Engineer: The target is glycerophosphoryl diester phosphodiesterase from Sinobaca, and the binder is a 76-residue minibinder.
Target sequence: MTQWFAHRGVSIAKPENTMAAFKLAEEKGADGIELDVQLTRDNKVIVMHDLSINRTTNGRGTIRSKTWDDLKKLDAGSWFGGTYEPIPLLEDVVSWLSGNTLLVNIELKGPLKTMPDLIRAVKNIVEPALPASRVIISSFHHPTVVSLHEEWKEPEKALLVSSGLYKPLRYLQQAEVFSLHVKRQTISDKEMVELMEQGITVRVFTVNDEKALQRLINLQVDGIMTDHGILPITLSH
Starting binder: MTEEERLREIAKALFKAYVTGRLSFREFRRLFAKYQGIEIDDDDDDDDDDLIDQIWYFLYYVLDADDEDFDDIVDQ

Here is the predicted structure of the unmutated complex.
């Protein structure tokens, strides 16, 4: 059964990586949300995709140059044409998640040198509040994902790729990671089916085109990340 | 200067101009795509997300991994 993840929340309709976008995902009946986390200068865990704050807030600069006190004053909603939305702290998103049944895919973002501290901070927020069965941790930086075997064993771990992998099953077995998140149009339908038949969880990002969504649902991929959150797509034979 | 070195210096200069407010996000993404050879369509929503992801993939994982000057820009 294909799981539907709202990519940065329902980001087609609400500003990405905000509580408004996440709440809309729950309202629409998505199976989970996907979000991006980074550390501020003073090691607070915020929810934001870019290294800089310019695109999705009324501020300028990089996340790493700012404290939470600097960032909490910003508006992350008006760039999208909507009303005020604060930049979320991960702890506030997780508190909200504890009141529902949504899955959460947490993508580790930010400078590579911050990854050990980011992992520790994310674990300290999430582990006491959510069962591990609801949590997926992902990164494009595969060594960071592999380090989770020692740092945070229990949640599902996923490797993100934006291009094809040579011999992906062998690579995943060596990493001891069994979930692969692939960019749309970078892996063939046949290869996705083969990986799933071999016990790999395959999820596809970011898919917004309805024909592409229908194709992936028919293939029964394990998950889809979409800005729509979820759409009424009927399985076809 | 090699072509790779030139493209890295351009990316750093564009990012610095962007974070300091000398470029809007729209200007930044257009110039970044131009110099990296990425074709864009200003009206395509899916291409917008894809371009945004390509920009940040490059900055997070290509420059950050191995570029000391870029680390200084990010931490400043």
């Amino acid at each position: 059964m294909t799981q539907w993840f709202a990519h940065r929340g329902v980001s087609i309709a609400k500003p990405e990586n905000t509580m408004a976008a996440f709440k809309l995902a729950e309202e629409k009946g998505a199976d989970g949300i996907e979000l991006d986390v980074q550390l501020t200068r003073d090691n607070k865990v915020i929810v934001m995709h870019d290294l800089s704050i310019n695109r999705t807030t009324n501020g300028r600069g990089t996340i790493r140059s700012k404290t939470w006190d600097d960032l909490k004053k910003l508006d992350a909603g008006s760039w999208f044409g909507g009303t005020y939305e604060p930049i979320p702290l991960l702890e506030d998103v997780v508190s909200w998640l504890s009141g529902n049944t949504l899955l959460v895919n947490i993508e580790l973002k930010g400078p590579l040198k911050t990854m050990p501290d980011l992992i520790r901070a994310v674990k300290n927020i999430v582990e006491p509040a959510l069962p591990a069965s609801r949590v997926i941790i992902s990164s494009f930086h595969h060594p960071t994902v592999v380090s989770l075997h020692e740092e945070w064993k229990e949640p599902e771990k996923a490797l993100l790729v934006s291009s094809g992998l040579y011999k992906p099953l062998r690579y995943l077995q060596q990493a001891e990671v069994f979930s692969l998140h692939v960019k749309r149009q970078t892996i063939s339908d046949k290869e996705m089916v083969e990986l799933m038949e071999q016990g790999i969880t395959v999820r596809v990002f970011t898919v917004n085109d309805e024909k592409a969504l229908q194709r992936l649902i028919n293939l029964q991929v394990d998950g889809i990340m979409t800005d729509h959150g979820i759409l009424p797509i009927t399985l076809s034979h | 200067m090699t072509e790779e070195e030139r493209l890295r210096e351009i990316a750093k200069a564009l990012f610095k101009a962007y974070v300091t407010g000398r470029l809007s996000f729209r200007e930044f993404r257009r110039l970044f795509a131009k110099y990296q050879g990425i074709e864009i369509d200003d009206d395509d929503d899916d291409d917008d997300d894809d371009l945004i992801d390509q920009i940040w993939y490059f900055l997070y994982y290509v420059l950050d991994a191995d570029d000391e000057d870029f680390d200084d820009i990010v931490d400043q």
How does the starting design sit?

Analyst: Mostly through helix 3. There, the binder's W56 packs on the target's H49, D50 and L51, Y60 reaches Q38, L51, K109 and G110, and Y61 packs on L112, F140 and H141. Helix 1 adds F15 on L51, S52 and T62, with Y18 and V19 beside N54 and G61. On helix 2, F25 packs on R55. Binder acids D50 and D75 form salt bridges with the target's K183 and K113. Every structure here, and every verdict on binding drawn from one, is computed; nothing has been measured.

Engineer: First round: F25D on helix 2 and I73Y in the C-terminal loop. Can this pair be regarded as beneficial for engaging the target?

Analyst: No, it is predicted to be strongly detrimental, so the starting design remains the best design so far. F25 packs on the target's R55. D25 still does, but it also lies near the target's D50, and two acids repel, which may be part of the problem. Y73 finds no steady contact. The pose shifts too, and Y18 loses its hydrogen bond to the backbone of R55. The two substitutions can't be separated.

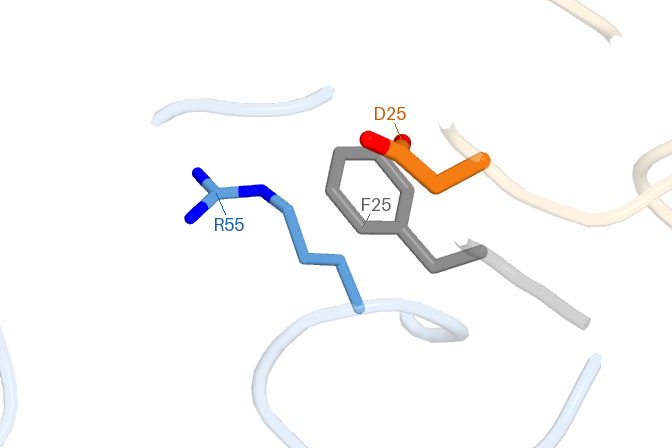
Close-up of F25D near the target's R55, with the old side chain in gray, the new one in orange and the target's residues in blue. Each close-up shows one of several predicted models, with close polar atoms joined by dashes; the text follows the consensus of the predictions, so the two can differ.

Engineer: Next round: F15L on helix 1 with D75Q near the C-terminus. Does the double variant weaken or strengthen the association?

Analyst: It weakens it, by a large predicted margin, and the best design so far stays. F15 packs on the target's L51, S52 and T62, while L15 holds none of them steadily. D75 has a salt bridge with K113, and Q75 has no steady contact. Glutamine carries no charge, so it can't replace that bridge. Either loss could matter here.

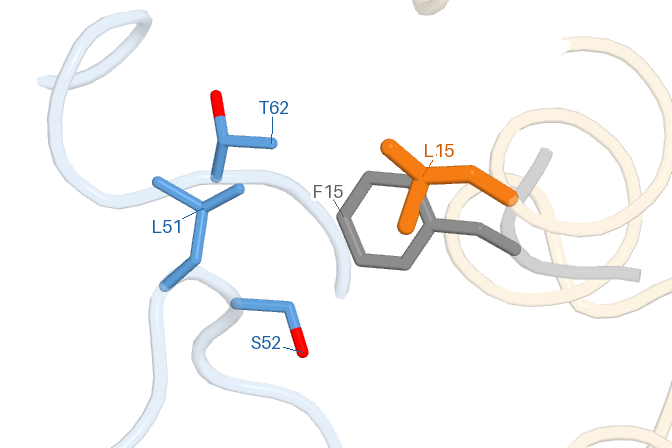
Close-up of F15L beside the target's L51, S52 and T62.

Engineer: Claim: with D46N in the loop before helix 3 and W56V on the helix itself, the variant is a better binder than the best design so far. Agree or disagree?

Analyst: Disagree; it is predicted to bind worse, and it isn't carried forward. W56 packs on the target's H49, D50 and L51 and hydrogen-bonds to D50. V56 only grazes that patch. Valine is smaller and has no hydrogen-bonding side chain, which probably explains much of the drop. Residue 46 has only marginal contacts before and after.

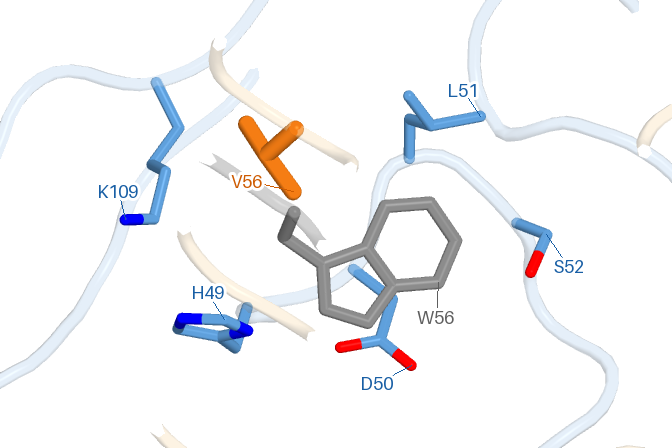
Close-up of W56V with the target's H49, D50, L51, S52 and K109.

Engineer: Now L59E+Y61F, both on helix 3. Is the pair beneficial?

Analyst: No, the prediction is that it is detrimental, and the best design so far is unchanged. Y61 packs on the target's L112, F140 and H141, but F61 has no steady contact. E59 does pack on L51, which L59 only brushes. The whole pose shifts, however, and W56 loses its hold on D50. With so much moving at once, the contacts don't show which substitution is responsible.

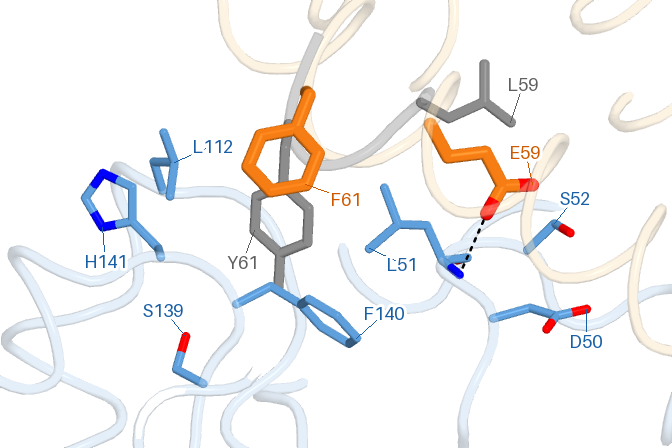
Close-up of L59E and Y61F with target residues including L51, L112, F140 and H141.

Engineer: This round has three: E3R on helix 1, plus W56N and Y60W on helix 3. Weaker or stronger?

Analyst: Weaker, by prediction, so the best design so far holds. R3 touches nothing, as E3 did. N56 hydrogen-bonds to the target's H49 and to the backbone of L51, but gives up the tryptophan's packing. W60 keeps K109 and G110 and adds F140 and H141, while losing Y60's contacts with Q38 and L51. The likeliest reason is that asparagine, small and polar, covers less of the surface than tryptophan, though the round doesn't isolate it.

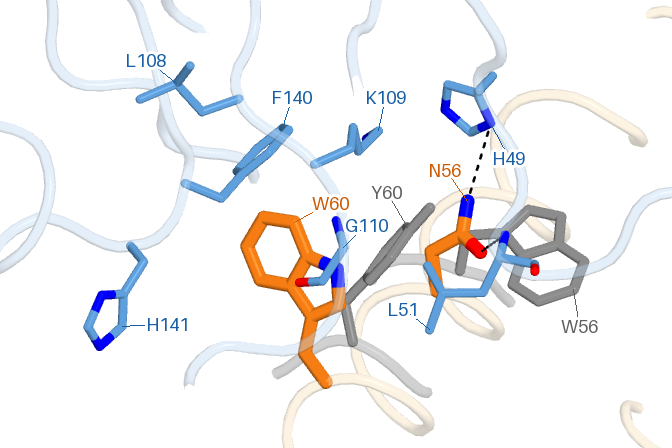
Close-up of W56N and Y60W with target residues including H49, L51, K109, G110, F140 and H141.

Engineer: Claim: D47S+I52N+L63V, running from the loop into helix 3, gives a better binder. Agree?

Analyst: Agree, it is predicted to bind better, and all three substitutions carry into the new best design so far. The contacts hardly explain it. Residues 47 and 63 have no steady target contact before or after, and I52 only skims H49, D50 and R55 before N52 lets go of them. The one gain listed is L59 packing on the target's L51. Credit stays with the trio.

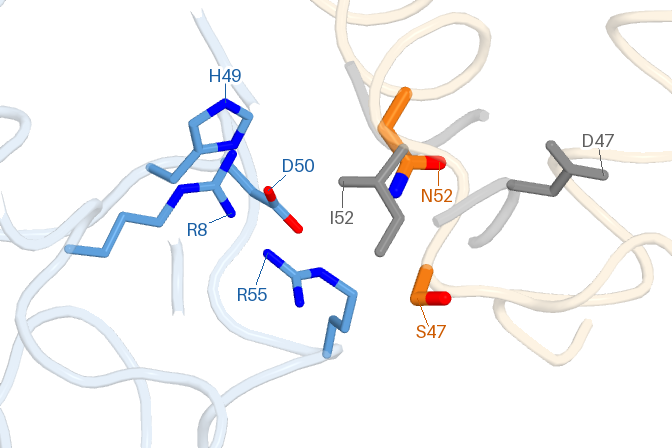
Close-up of D47S and I52N with the target's R8, H49, D50 and R55.

Engineer: F15L returns, now with Y60W. Can that be regarded as beneficial?

Analyst: Yes, the predictions call it beneficial, and both substitutions join the best design so far. L15 keeps L51 but drops S52 and T62. W60 gives up Y60's hydrogen bonds to Q38 and to the backbone of L51, yet packs on Q38, D50, L51, K109, G110 and P111. Tryptophan's larger aromatic surface plausibly suits this stretch. F15L is evidently tolerable in this setting, so its earlier failure alongside D75Q can't simply be blamed on it.

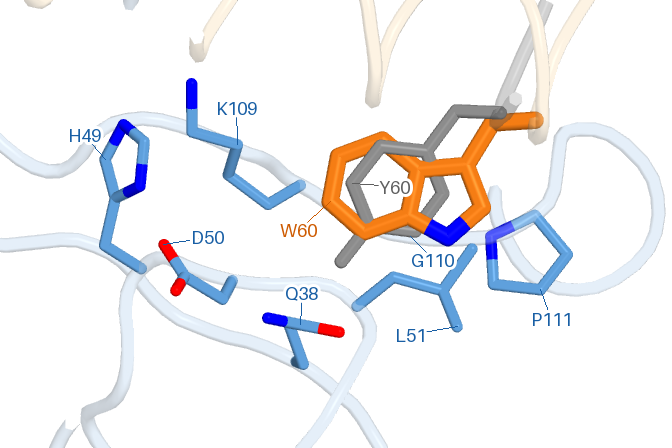
Close-up of Y60W with target residues including Q38, L51, K109, G110 and P111.

Engineer: E68I+D69T, in the loop after helix 3. Weaker or stronger?

Analyst: Neither; the predicted binding is about the same, and the best design so far stays as it is. None of the four side chains, old or new, has a steady target contact, which fits the lack of effect.

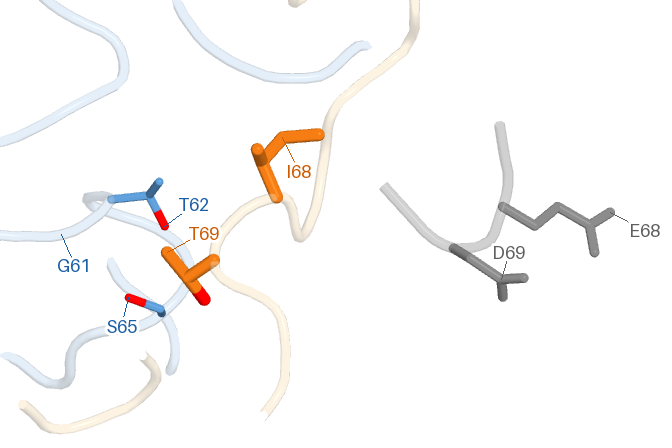
Close-up of E68I and D69T near the target's G61, T62 and S65, with the old binder laid onto the new pose.

Engineer: Claim: T20K on helix 1, W56N on helix 3 and E68I in the loop make a better binder. Agree or disagree?

Analyst: Disagree; it is predicted to bind far worse, and nothing is kept. K20 preserves the backbone hydrogen bond to the target's R60, and residue 68 touches nothing either way. N56 still hydrogen-bonds to D50, and to the backbone of L51, but the tryptophan's packing on both is gone. That lost aromatic surface is the likeliest reason, though T20K isn't excluded.

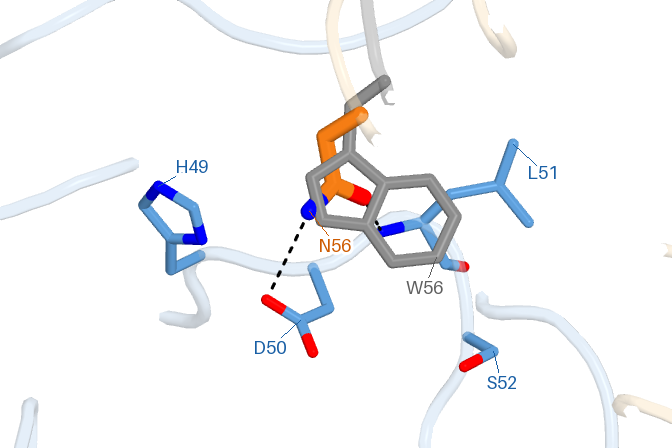
Close-up of W56N with the target's H49, D50, L51 and S52.

Engineer: D50S+Y61W, both on helix 3. Beneficial?

Analyst: Yes, by prediction, and the pair enters the best design so far. D50 packs on the target's K183, and S50 hydrogen-bonds to it instead. Y61 packs on L112 and H141, and W61 covers those and F140 as well. The wider aromatic ring probably helps fill that patch. Nearby, Y57 gains hydrogen bonds to E107 and K109. The shares of the two substitutions stay unknown.

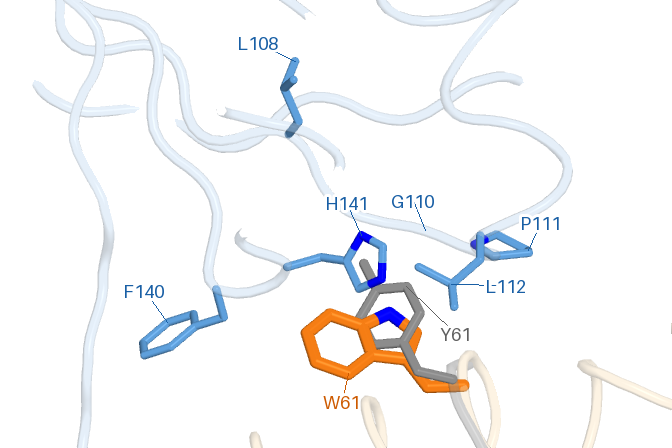
Close-up of Y61W with target residues including L112, F140 and H141.

Engineer: W56N with V74L, the latter in the C-terminal loop. Does this weaken or strengthen the association?

Analyst: It weakens it, with a large predicted loss, and the best design so far stands. N56 keeps a hydrogen bond to the target's D50 and packs on H49, but no longer covers L51. L74 trades V74's packing on T62 and S65 for a backbone hydrogen bond to T62. L15 also comes off L51, so the greasy contact there thins out, a plausible cause.

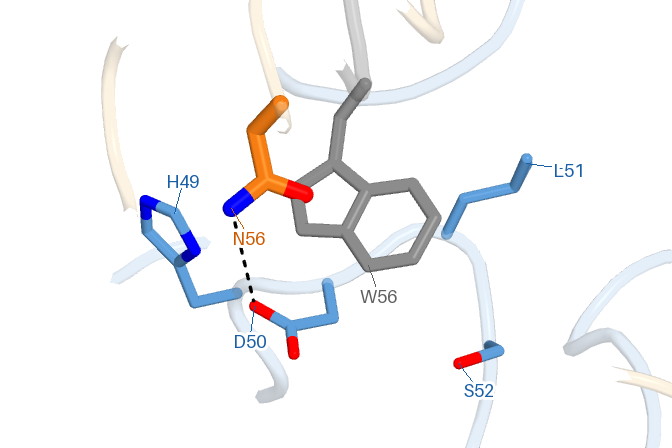
Close-up of W56N, here paired with V74L, with the target's H49, D50, L51 and S52.

Engineer: Claim: T20K+W56N, without the change at 68, improves on the best design so far.

Analyst: Disagree; the model again expects much worse binding, and the pair is dropped. K20 keeps its backbone hydrogen bond to R60. N56 has only faint contact with the target's H49 and K109, so both the packing and the hydrogen bond of W56 are lost. Y57 also loses E107 and K109. Leaving residue 68 alone brings no rescue.

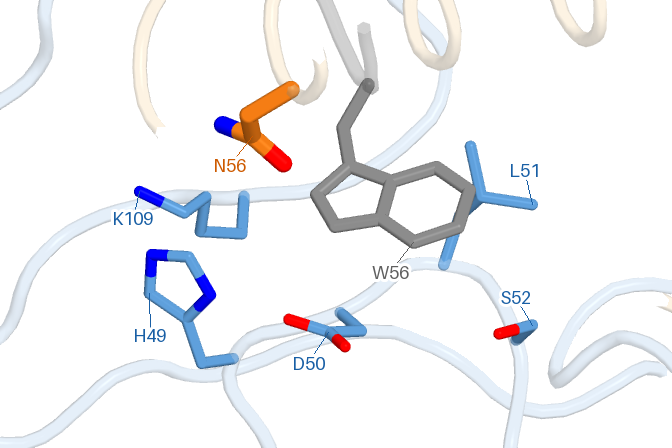
Close-up of W56N, here paired with T20K, with target residues including H49, D50, L51 and K109.

Engineer: S50D, which restores the original acid, with W56N. Beneficial?

Analyst: No, it is predicted to be severely detrimental, and the best design so far remains. D50 regains a salt bridge with the target's K183, and N56 contacts H49, D50 and L51. Even so, L15 leaves L51 and Y57 loses E107 and K109. D49 now lies near the target's D227, where like charges would repel. The salt bridge evidently doesn't make up for the rest.

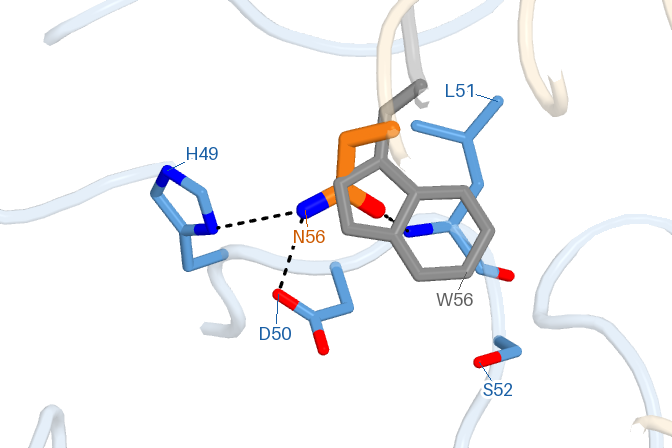
Close-up of W56N, here paired with S50D, with the target's H49, D50, L51 and S52.

Engineer: S50D again, now with D42P in the loop before helix 3. Weaker or stronger?

Analyst: Much weaker, by prediction, so S50 stays in the best design so far. The salt bridge with K183 forms once more, but L59 loses L51, and W60 loses Q38 and D50. Residue 42 touches nothing before or after. Proline can stiffen a loop, so D42P may act through the binder's own shape, but the contacts can't confirm that.

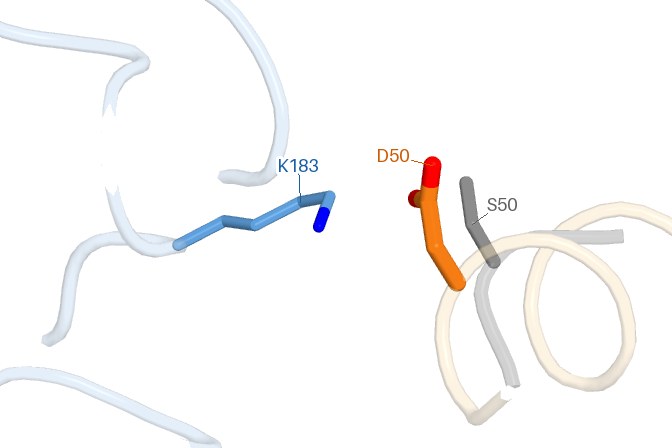
Close-up of S50D with the target's K183.

Engineer: Claim: V19L on helix 1 with W60E on helix 3 is a better binder.

Analyst: Disagree; it is predicted to be far worse, and the best design so far is untouched. The model settles on no reliable placement for this variant, so there are no new contacts to read. What is at stake is V19 on the target's G61 and W60's broad packing from Q38 to P111. A charged glutamate can't supply that aromatic surface, which is the likelier reason.

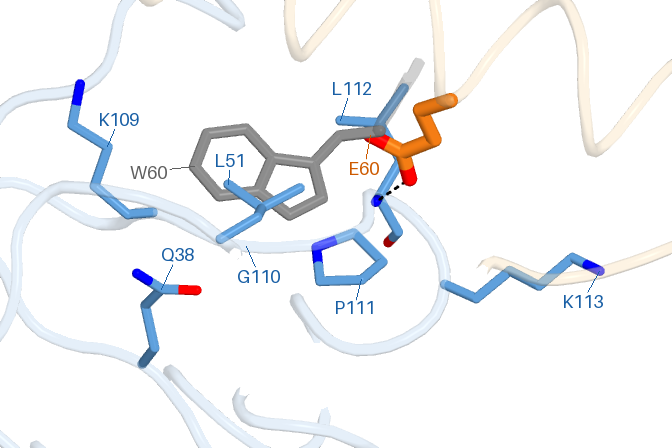
Close-up of W60E with target residues including Q38, L51, K109, G110 and P111.

Engineer: Y18F on helix 1 with F70I in the loop after helix 3. Beneficial?

Analyst: No, the pair is predicted to be detrimental, and it isn't adopted. F18 still packs on the target's N54 and keeps the backbone hydrogen bond there, but without the hydroxyl it loses the side chain's bond to the backbone of R55. I70 packs on T62 instead of L51. Either change could contribute.

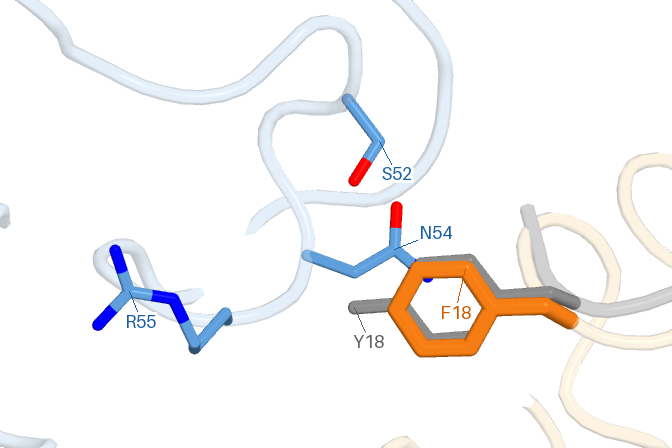
Close-up of Y18F with the target's S52, N54 and R55.

Engineer: So which design stands at the end?

Analyst: The one from the D50S+Y61W round, which also carries D47S, I52N, L63V, F15L and Y60W. It is predicted to bind far better than the start.
Final binder: MTEEERLREIAKALLKAYVTGRLSFREFRRLFAKYQGIEIDDDDDDSDDSLNDQIWYFLWWVVDADDEDFDDIVDQ

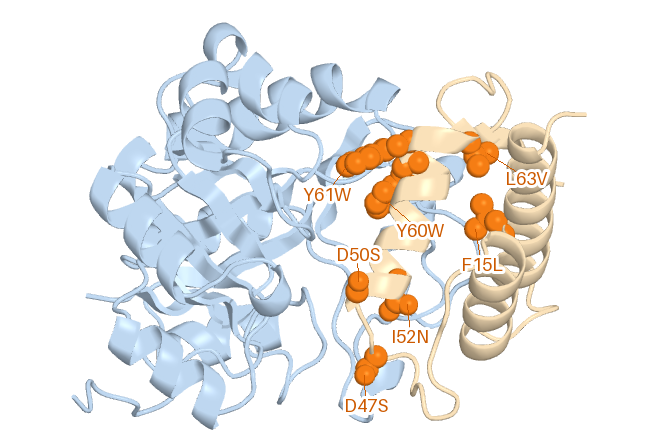
The whole final complex, with the target in pale blue, the binder in pale orange and the side chains that differ from the start as orange spheres.

Engineer: What does this target want from a binder?

Analyst: The predictions favor an aromatic face on helix 3. Position 56 wants tryptophan over the target's D50 and L51: valine and asparagine both fall short in every round, though always with other changes alongside. Position 60 wants a broad aromatic, tyrosine or tryptophan, and a charge there looks risky. Position 61 favors tryptophan against L112, F140 and H141. On helix 1, a greasy residue at 15 should meet L51, and tyrosine at 18 looks worth keeping for R55's backbone. On helix 2, F25 is best left alone, since an acid there sits close to the target's D50.

Around that core, the target's basic residues R8, K113 and K183 suit acidic or polar partners, but a salt bridge doesn't guarantee a gain: at position 50, serine sits in the best design, and both returns to aspartate fail in company. Above all, avoid trading the aromatic packing for small or polar side chains, even ones that still form hydrogen bonds.